Q: The target is arsenate reductase (glutaredoxin) from Bacteroidota: MKPIIYHNPRCTKSREALAWLEANGHEPVIVKYLDEALTYEVLDALLQTMDMDPRALIRINEADWKSHFADAELGDEELIYAMIEYPKLMQRPIVSWKNKAAVGRPLEAIKDLF

The starting nanobody, numbered sequentially along its chain, is: EVQLVESGGGVVQPGGSLRLSCAASGSLFNIDEMAWYRQAPGKQRELVALIISNGFTYSADSVKGRFTISRVNAKDTVYLQMNSLRPEDTALYYCYMDDDYNDIVNGYWGQGTLVTVSS

Backbone model:
Amino acid sequence: MKPIIYHNPRCTKSREALAWLEANGHEPVIVKYLDEALTYEVLDALLQTMDMDPRALIRINEADWKSHFADAELGDEELIYAMIEYPKLMQRPIVSWKNKAAVGRPLEAIKDLF
Amino acid sequence: EVQLVESGGGVVQPGGSLRLSCAASGSLFNIDEMAWYRQAPGKQRELVALIISNGFTYSADSVKGRFTISRVNAKDTVYLQMNSLRPEDTALYYCYMDDDYNDIVNGYWGQGTLVTVSS
């Protein structure tokens, strides 16, 4: 079984998490979610695993958020679909391992999965 | 070029308070994370607290209940309110911000402000 990292290679924090995983003997499955969008089922499962409200995973300073969603009252399903349609809205990195997952902010949250 | 400028460090007695501030000179486009790290002599730099643009905060266990991080997005400014200071809080405190422009994230570090807690 391998950990999974939901990765943006242009993001310093995402690169730091991947580097830590590799330096500590892991071979994570790298999912570049900006290249190929997550399914609703995958993202919903991640949120449930982290016990996280979808709104907590949204990067509210993104132009797409401000343009399309900032003044709307959206439910959980709508927020999940928003991150699928506009993947830049999703906070990164996310690492899952066994029955746990965490956002790598701080990196210590990733380390605590192991 | 962006530079982060810390202020508010100094010498304080145990139990005292300090407020650190950090502002970016120049324009950062879209800051996601702002944070404070510290480094005591002979130790590795450690995260003290962070705050995300959506309001999420994290503080290290060693400072929980004593330190509070806050930010002013319109001014690209982050603060660290440090209460109930202890000698083990003595360190050089560094400001960190990431600038997320067009999904390319660059991390910026300040030069640090010294906090000394001693009798």
């Amino acid at each position: 079984m391998k950990p999974i990292i939901y990765h943006n290679p242009r993001c310093t924090k995402s690169r730091e998490a991947l580097a830590w995983l590799e330096a500590n003997g892991h071979e994570p499955v790298i999912v570049k979610y900006l290249d190929e969008a997550l399914t609703y089922e995958v993202l919903d499962a991640l949120l449930q695993t982290m016990d996280m409200d979808p709104r907590a995973l949204i990067r509210i300073n993104e132009a797409d958020w401000k343009s399309h969603f900032a003044d709307a009252e959206l439910g959980d399903e709508e927020l999940i679909y928003a991150m699928i349609e506009y993947p830049k809205l999703m906070q990164r990195p996310i690492v899952s391992w066994k029955n746990k997952a965490a956002v790598g902010r701080p990196l210590e949250a990733i380390k605590d999965l192991f | 070029e962006v530079q982060l400028v810390e202020s508010g460090g100094g010498v304080v007695q145990p139990g005292g308070s300090l407020r650190l501030s950090c502002a970016a000179s120049g324009s950062l486009f879209n800051i996601d994370e702002m944070a404070w790290y510290r480094q005591a002599p002979g130790k590795q730099r450690e995260l003290v607290a962070l705050i995300i643009s959506n309001g999420f905060t994290y503080s290290a266990d060693s400072v929980k209940g004593r330190f509070t991080i806050s930010r002013v997005n319109a001014k690209d400014t982050v603060y660290l309110q440090m209460n109930s200071l202890r000698p083990e809080d003595t360190a050089l405190y560094y400001c960190y911000m990431d600038d997320d422009y067009n999904d390319i994230v660059n991390g910026y570090w300040g030069q640090g402000t010294l906090v000394t807690v001693s009798s």

A: Every effect described here comes from a computed assessment of a predicted interface, so neither structures nor outcomes are measured.

Q: What happens when the binder's CDR2 takes two mutations, isoleucine 52 to tryptophan and asparagine 54 to glycine?

A: The pair is predicted to improve binding, and both enter the parent sequence. Ile52 rests only against the target's Arg105, whereas Trp52 also reaches target Met52, Gln91 and Val103 and hydrogen-bonds to the Arg105 backbone. Gly54 gives up a hydrogen bond to the backbone of target Ala56. The broad indole ring plausibly drives the gain, though this trial does not separate the mutations.

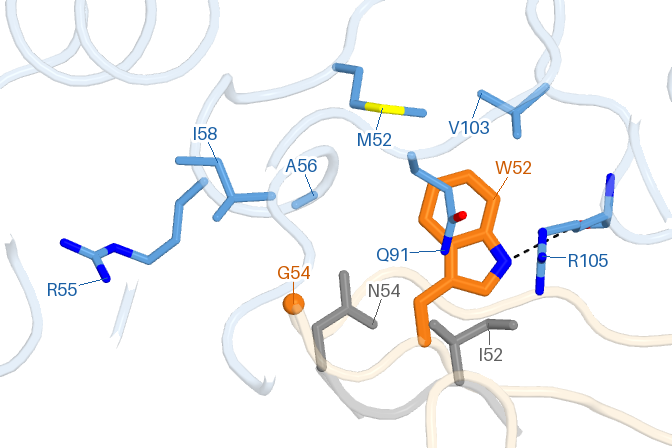
Isoleucine 52 to tryptophan and asparagine 54 to glycine, with old side chains gray, new ones orange, and target residues including Met52, Ala56 and Arg105 blue. These views use one predicted model apiece and draw its polar contacts as dashes; the text follows the consensus of the predictions, so the two can differ.

Q: What about tryptophan 52 to tyrosine?

A: Predicted affinity falls. Tyrosine keeps the hydrogen bond and packing with target Arg105 but loses Met52, Gln91 and Val103. A single ring seems too small to cover this patch, and Trp52 stays.

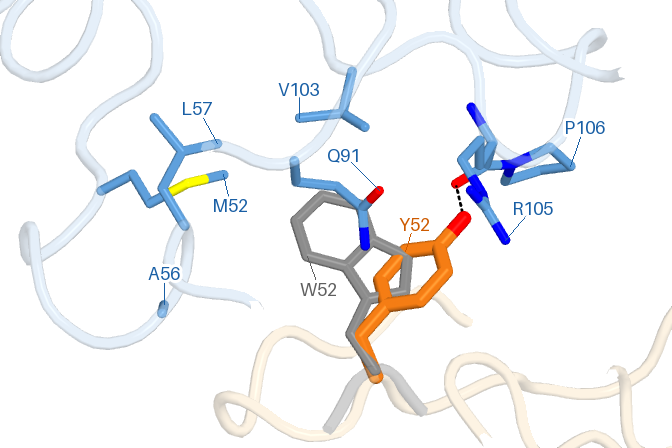
Tryptophan 52 to tyrosine, beside target Met52, Gln91, Val103 and Arg105.

Q: How does aspartate 100 to glutamate, in CDR3, fare?

A: It is computed to be favorable and joins the parent sequence. Both acids form salt bridges with target Arg59, Arg92 and Arg105, so the contacts do not explain the advantage of the longer side chain.

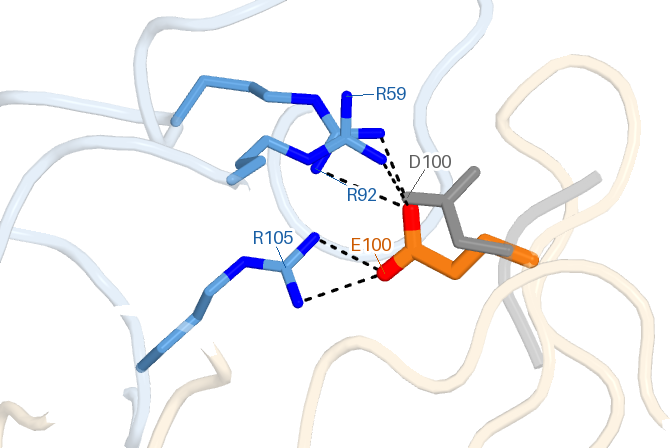
Aspartate 100 to glutamate, with target Arg59, Arg92 and Arg105.

Q: And glutamate 100 to glycine?

A: Predicted affinity is about the same, and Glu100 is retained. Glycine forfeits this position's salt bridges, but new ones link binder Asp103 to target Arg59 and binder Glu33 to target Lys13. Other acids may be compensating.

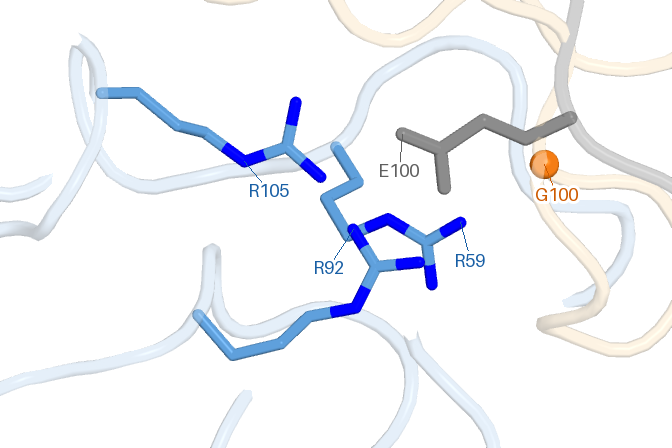
Glutamate 100 to glycine, with target Arg59, Arg92 and Arg105.

Q: What comes of serine 53 to valine with aspartate 103 to glutamate?

A: The calculation disfavors the pair, so it is dropped. In CDR2, Val53 lies against target Arg59 and Ile60 but lacks serine's hydrogen bond to the Ile60 backbone. In CDR3, Glu103 trades links to target Asn8, Cys11, Thr12 and Arg92 for salt bridges with Arg10 and Lys88. Either change could be responsible.

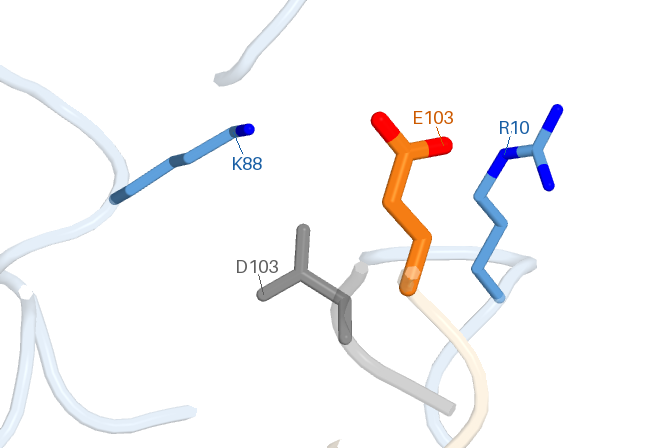
Aspartate 103 to glutamate near target Arg10 and Lys88, with the old binder overlaid on the new pose.

Q: Suppose CDR3 takes aspartate 98 to glycine and aspartate 103 to leucine.

A: Predicted affinity falls sharply, and neither is kept. Gly98 loses the salt bridge to target Arg105. Leu103 only grazes the target around Arg10 and Thr12, without aspartate's hydrogen bonds or its bridge to Arg92. Removing two acids at once probably suits this basic surface poorly.

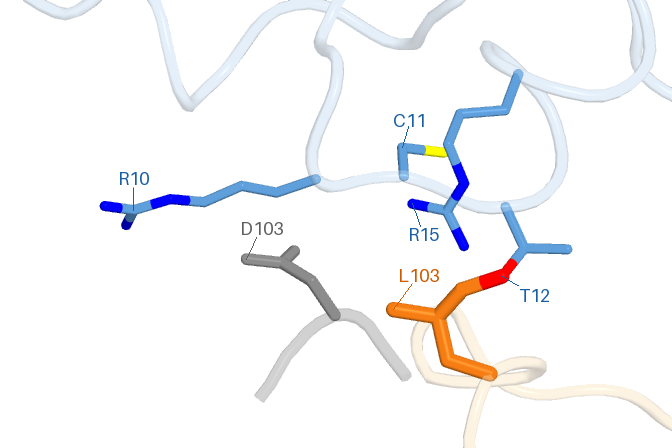
Aspartate 103 to leucine near target Arg10, Cys11, Thr12 and Arg15, with the old binder overlaid on the new pose.

Q: What do isoleucine 31 to valine and leucine 50 to valine do?

A: Together they are predicted to impair binding, so the parent sequence stands. In CDR1, Val31 loses the hydrogen bond from its backbone to target Asn61. In CDR2, the shorter Val50 still meets target Pro106 but no longer reaches Arg105. Both losses may contribute.

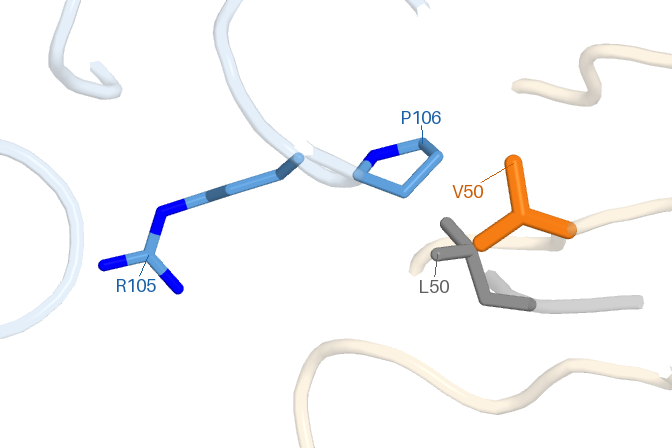
Leucine 50 to valine, beside target Arg105 and Pro106.

Q: How about tryptophan 52 to isoleucine with isoleucine 104 to leucine?

A: This is computed to be strongly unfavorable and is discarded. Of tryptophan's partners on the target, Ile52 retains only Gln91. CDR3 residue 104 merely brushes the target in either form, which makes the missing indole the likelier cause.

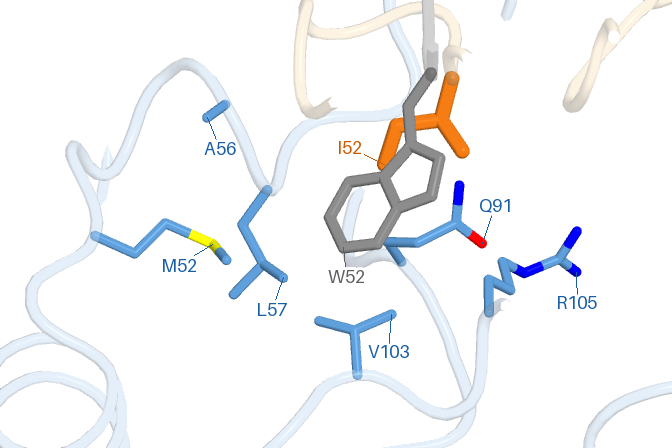
Tryptophan 52 to isoleucine, among target Met52, Gln91, Val103 and Arg105.

Q: What follows from phenylalanine 56 to glycine and tyrosine 58 to proline, both in CDR2?

A: The calculation shows little difference, and the parent sequence is unchanged. Gly56 loses the ring's contact with target Met52, while Pro58 sits against target Pro106 as tyrosine does. A new backbone hydrogen bond between binder Gly54 and target Ile58 may offset the loss.

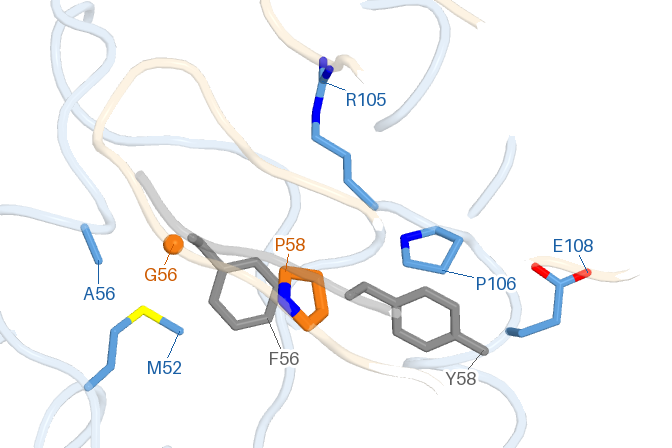
Phenylalanine 56 to glycine and tyrosine 58 to proline, with target Met52, Ala56 and Pro106.

Q: And aspartate 103 to threonine alone?

A: It is computed to be roughly neutral and is not adopted. Thr103 hydrogen-bonds through its backbone to target Thr12 and Arg15 but has no charge to pair with Arg92. An acid at this binder position therefore appears dispensable.

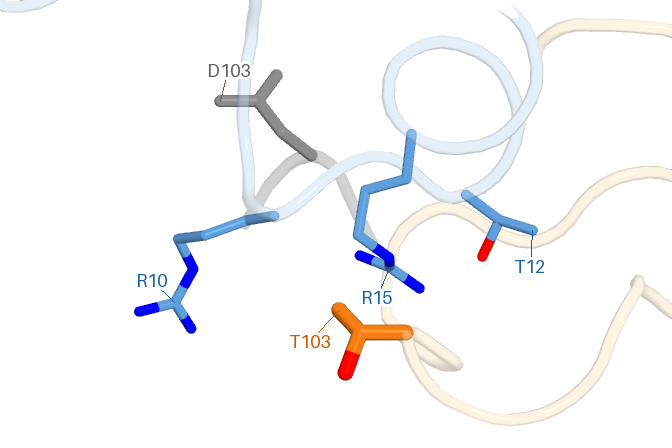
Aspartate 103 to threonine near target Arg10, Thr12 and Arg15, with the old binder overlaid on the new pose.

Q: What is the effect of serine 53 to aspartate?

A: The mutation is predicted to impair binding, so Ser53 remains. Aspartate keeps the hydrogen bond to the backbone of target Ile60 and adds others to Asn61, while binder Asp32 loses its bond to target Gln91. The added contacts do not explain the result, though confining a charged group against the target's backbone may be costly.

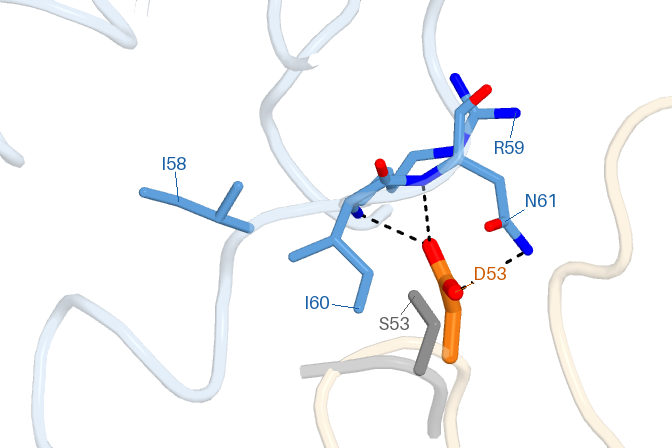
Serine 53 to aspartate, along target Ile58, Arg59, Ile60 and Asn61.

Q: How does leucine 50 to isoleucine turn out?

A: It is disfavored by the calculation, and Leu50 stays. Like valine, isoleucine touches target Pro106 but misses Arg105, and binder Ser53 again loses its hydrogen bond to target Ile60. Both replacements branch close to the backbone, suggesting that shape matters here as well as hydrophobicity.

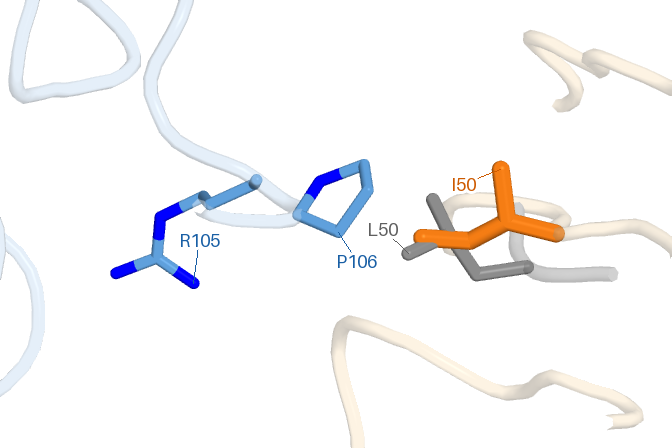
Leucine 50 to isoleucine, beside target Arg105 and Pro106.

Q: What about tryptophan 52 to aspartate with aspartate 103 to serine?

A: Predicted affinity drops steeply, and the pair is rejected. The binder cannot be placed reliably, so its new contacts are unknown. A small, charged side chain is presumably a poor substitute for an indole against target Met52 and Val103, although the serine may contribute too.

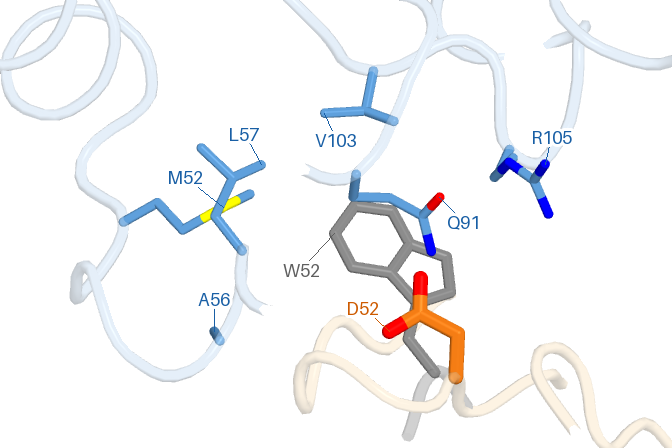
Tryptophan 52 to aspartate near target Met52, Val103 and Arg105, with the variant overlaid on the earlier design's pose.

Q: And isoleucine 104 to tryptophan?

A: Predicted binding hardly changes, so Ile104 remains. Tryptophan settles against target Arg10, which isoleucine only skims, but neighboring binder Asp103 loses contact with target Asn8 and Cys11. The gains and losses may cancel.

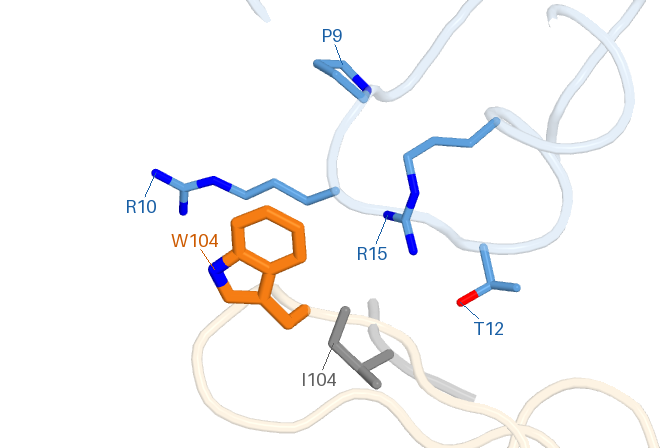
Isoleucine 104 to tryptophan, with target Pro9, Arg10, Thr12 and Arg15.

Q: What happens with glycine 54 to serine and aspartate 98 to glutamate?

A: Predicted affinity rises, and both pass into the parent sequence. Ser54 lies against target Ala56 and hydrogen-bonds to its backbone, where glycine makes only glancing contact. The longer Glu98 bridges to target Lys13 as well as Arg105, although binder Asp32 and Glu100 lose their bridges to that arginine. Either mutation, or both, could supply the gain.

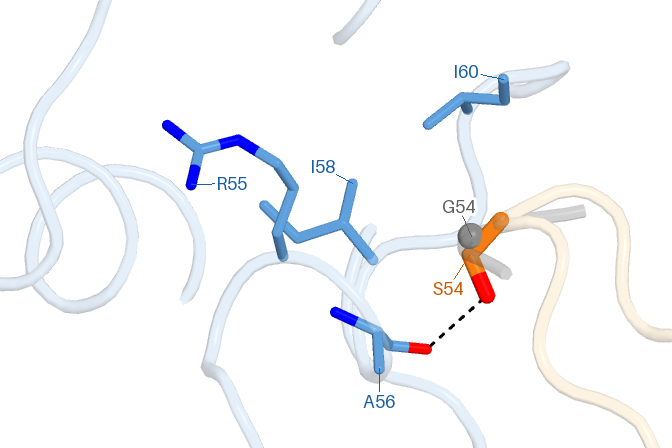
Glycine 54 to serine, near target Arg55, Ala56, Ile58 and Ile60.

Q: From there, what do tryptophan 52 to isoleucine and serine 54 to glycine give?

A: They are strongly disfavored by the calculation, and neither carries forward. Ile52 again touches only target Gln91, and Gly54 loses the hydrogen bond to target Ala56. Binder Asp32 also parts from target Arg59 and Arg92. The result fits an anchoring role for Trp52, without isolating it.

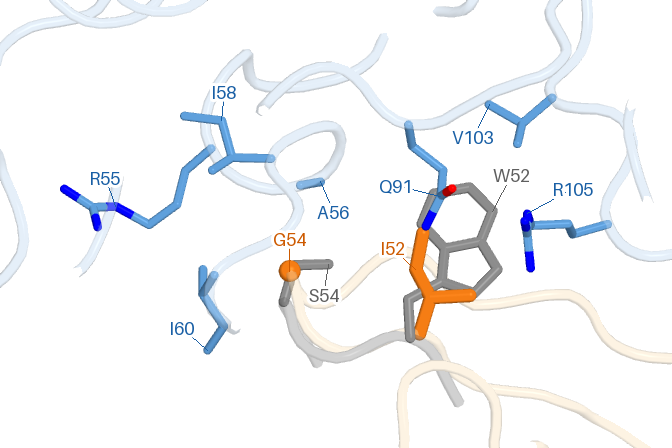
Tryptophan 52 to isoleucine and serine 54 to glycine, with target Ala56, Gln91, Val103 and Arg105.

Q: How do glutamate 33 to lysine and serine 54 to leucine fare?

A: They are predicted to impair binding severely and are set aside. The binder adopts a different pose. In CDR1, Glu33 pairs with target Lys13 and Arg105, whereas Lys33 finds no lasting partner, plausibly because like charges repel. Leu54 meets target Ala56 and Val103 but lacks serine's hydrogen bond, so it may share the cost.

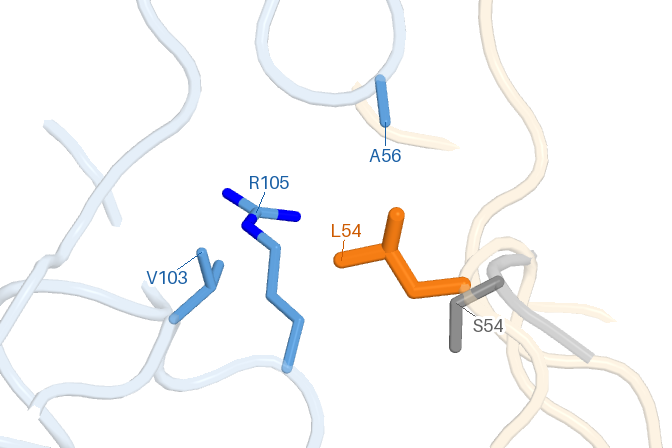
Serine 54 to leucine near target Ala56, Val103 and Arg105, with the old binder overlaid on the new pose.

Q: What about serine 53 to alanine with glutamate 98 to aspartate?

A: Predicted affinity stays about level, and the parent sequence is kept. Ala53 touches target Ile60 without a hydrogen bond, and Asp98 bridges to target Lys13 but not Arg105. Neither the hydroxyl nor the longer acid seems essential in this setting.

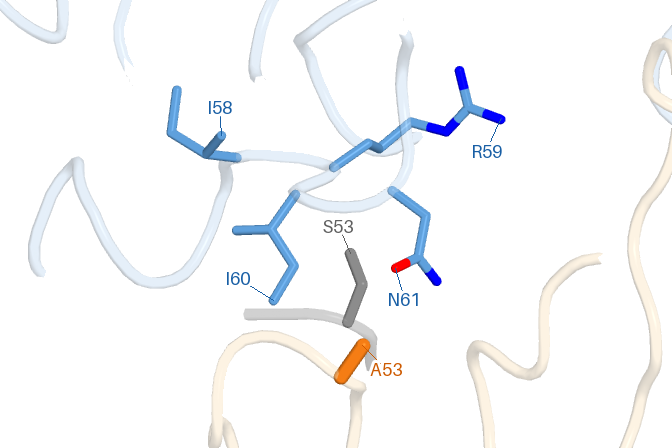
Serine 53 to alanine, along target Ile58, Arg59, Ile60 and Asn61.

Q: And serine 54 to aspartate with tyrosine 58 to arginine?

A: The combination is computed to be highly unfavorable and is not kept. In the parent sequence, Ser54 bonds to the backbone of target Ala56 and Tyr58 leans on target Pro106. Charged replacements may suit these uncharged partners poorly, but no dependable pose emerges to show the cause.

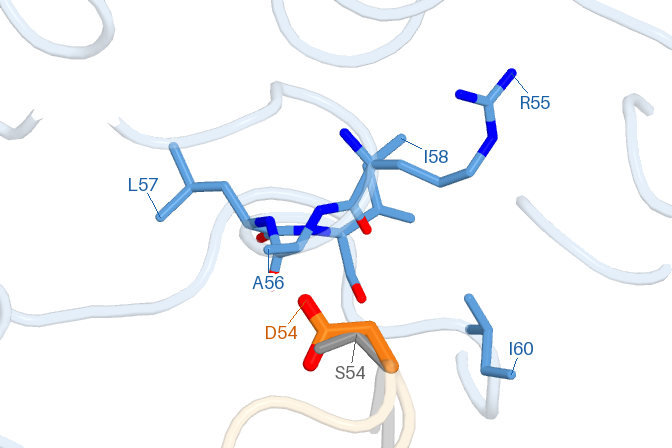
Serine 54 to aspartate near target Arg55, Ala56 and Ile58, with the variant overlaid on the earlier design's pose.

Q: Which design comes out best overall?

A: The best carries isoleucine 52 to tryptophan, asparagine 54 to serine, aspartate 98 to glutamate and aspartate 100 to glutamate. It is predicted to bind far better than the starting nanobody, with a confidently modelled interface.

Its sequence is: EVQLVESGGGVVQPGGSLRLSCAASGSLFNIDEMAWYRQAPGKQRELVALIWSSGFTYSADSVKGRFTISRVNAKDTVYLQMNSLRPEDTALYYCYMEDEYNDIVNGYWGQGTLVTVSS

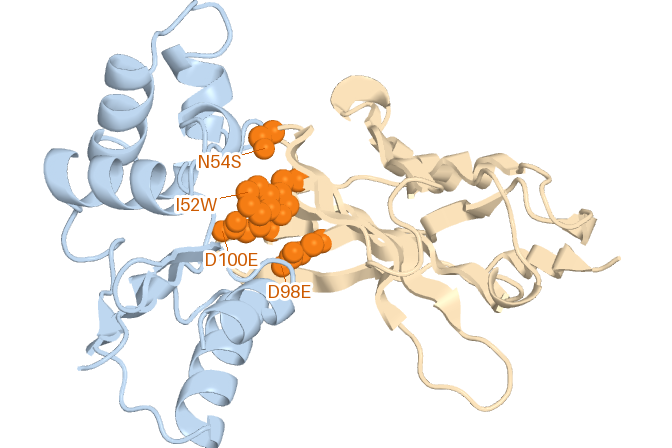
The whole final complex, with the target pale blue, the binder pale orange, and side chains that differ from the start as orange spheres.

Q: What does this target want from a binder?

A: The predictions favor a large aromatic anchor together with acids that face the target's basic residues. Binder Trp52 covers target Met52, Ala56, Gln91, Val103 and Arg105, and even tyrosine falls short. Nearby, the binder does best with leucine at 50 and a small, uncharged residue at 53. Serine at 54 offers a hydrogen bond to the target's backbone, though its computed benefit appears only alongside another mutation.

Binder Glu33 and Glu98 pair with target Lys13 and Arg105, while binder Asp32 and Glu100 pair with target Arg59 and Arg92. Either acid appears workable at 98. At 100, glutamate is favored over aspartate, yet glycine does about as well, so not every salt bridge is needed. Binder positions 56, 58, 103 and 104 tolerate some substitutions without gaining from them.

The calculations argue against shrinking Trp52, branching near the backbone at 50, and aspartate at 53. On the evidence of paired mutations, they also disfavor lysine at 33, removing the acids at 98 and 103 together, and combining aspartate at 54 with arginine at 58.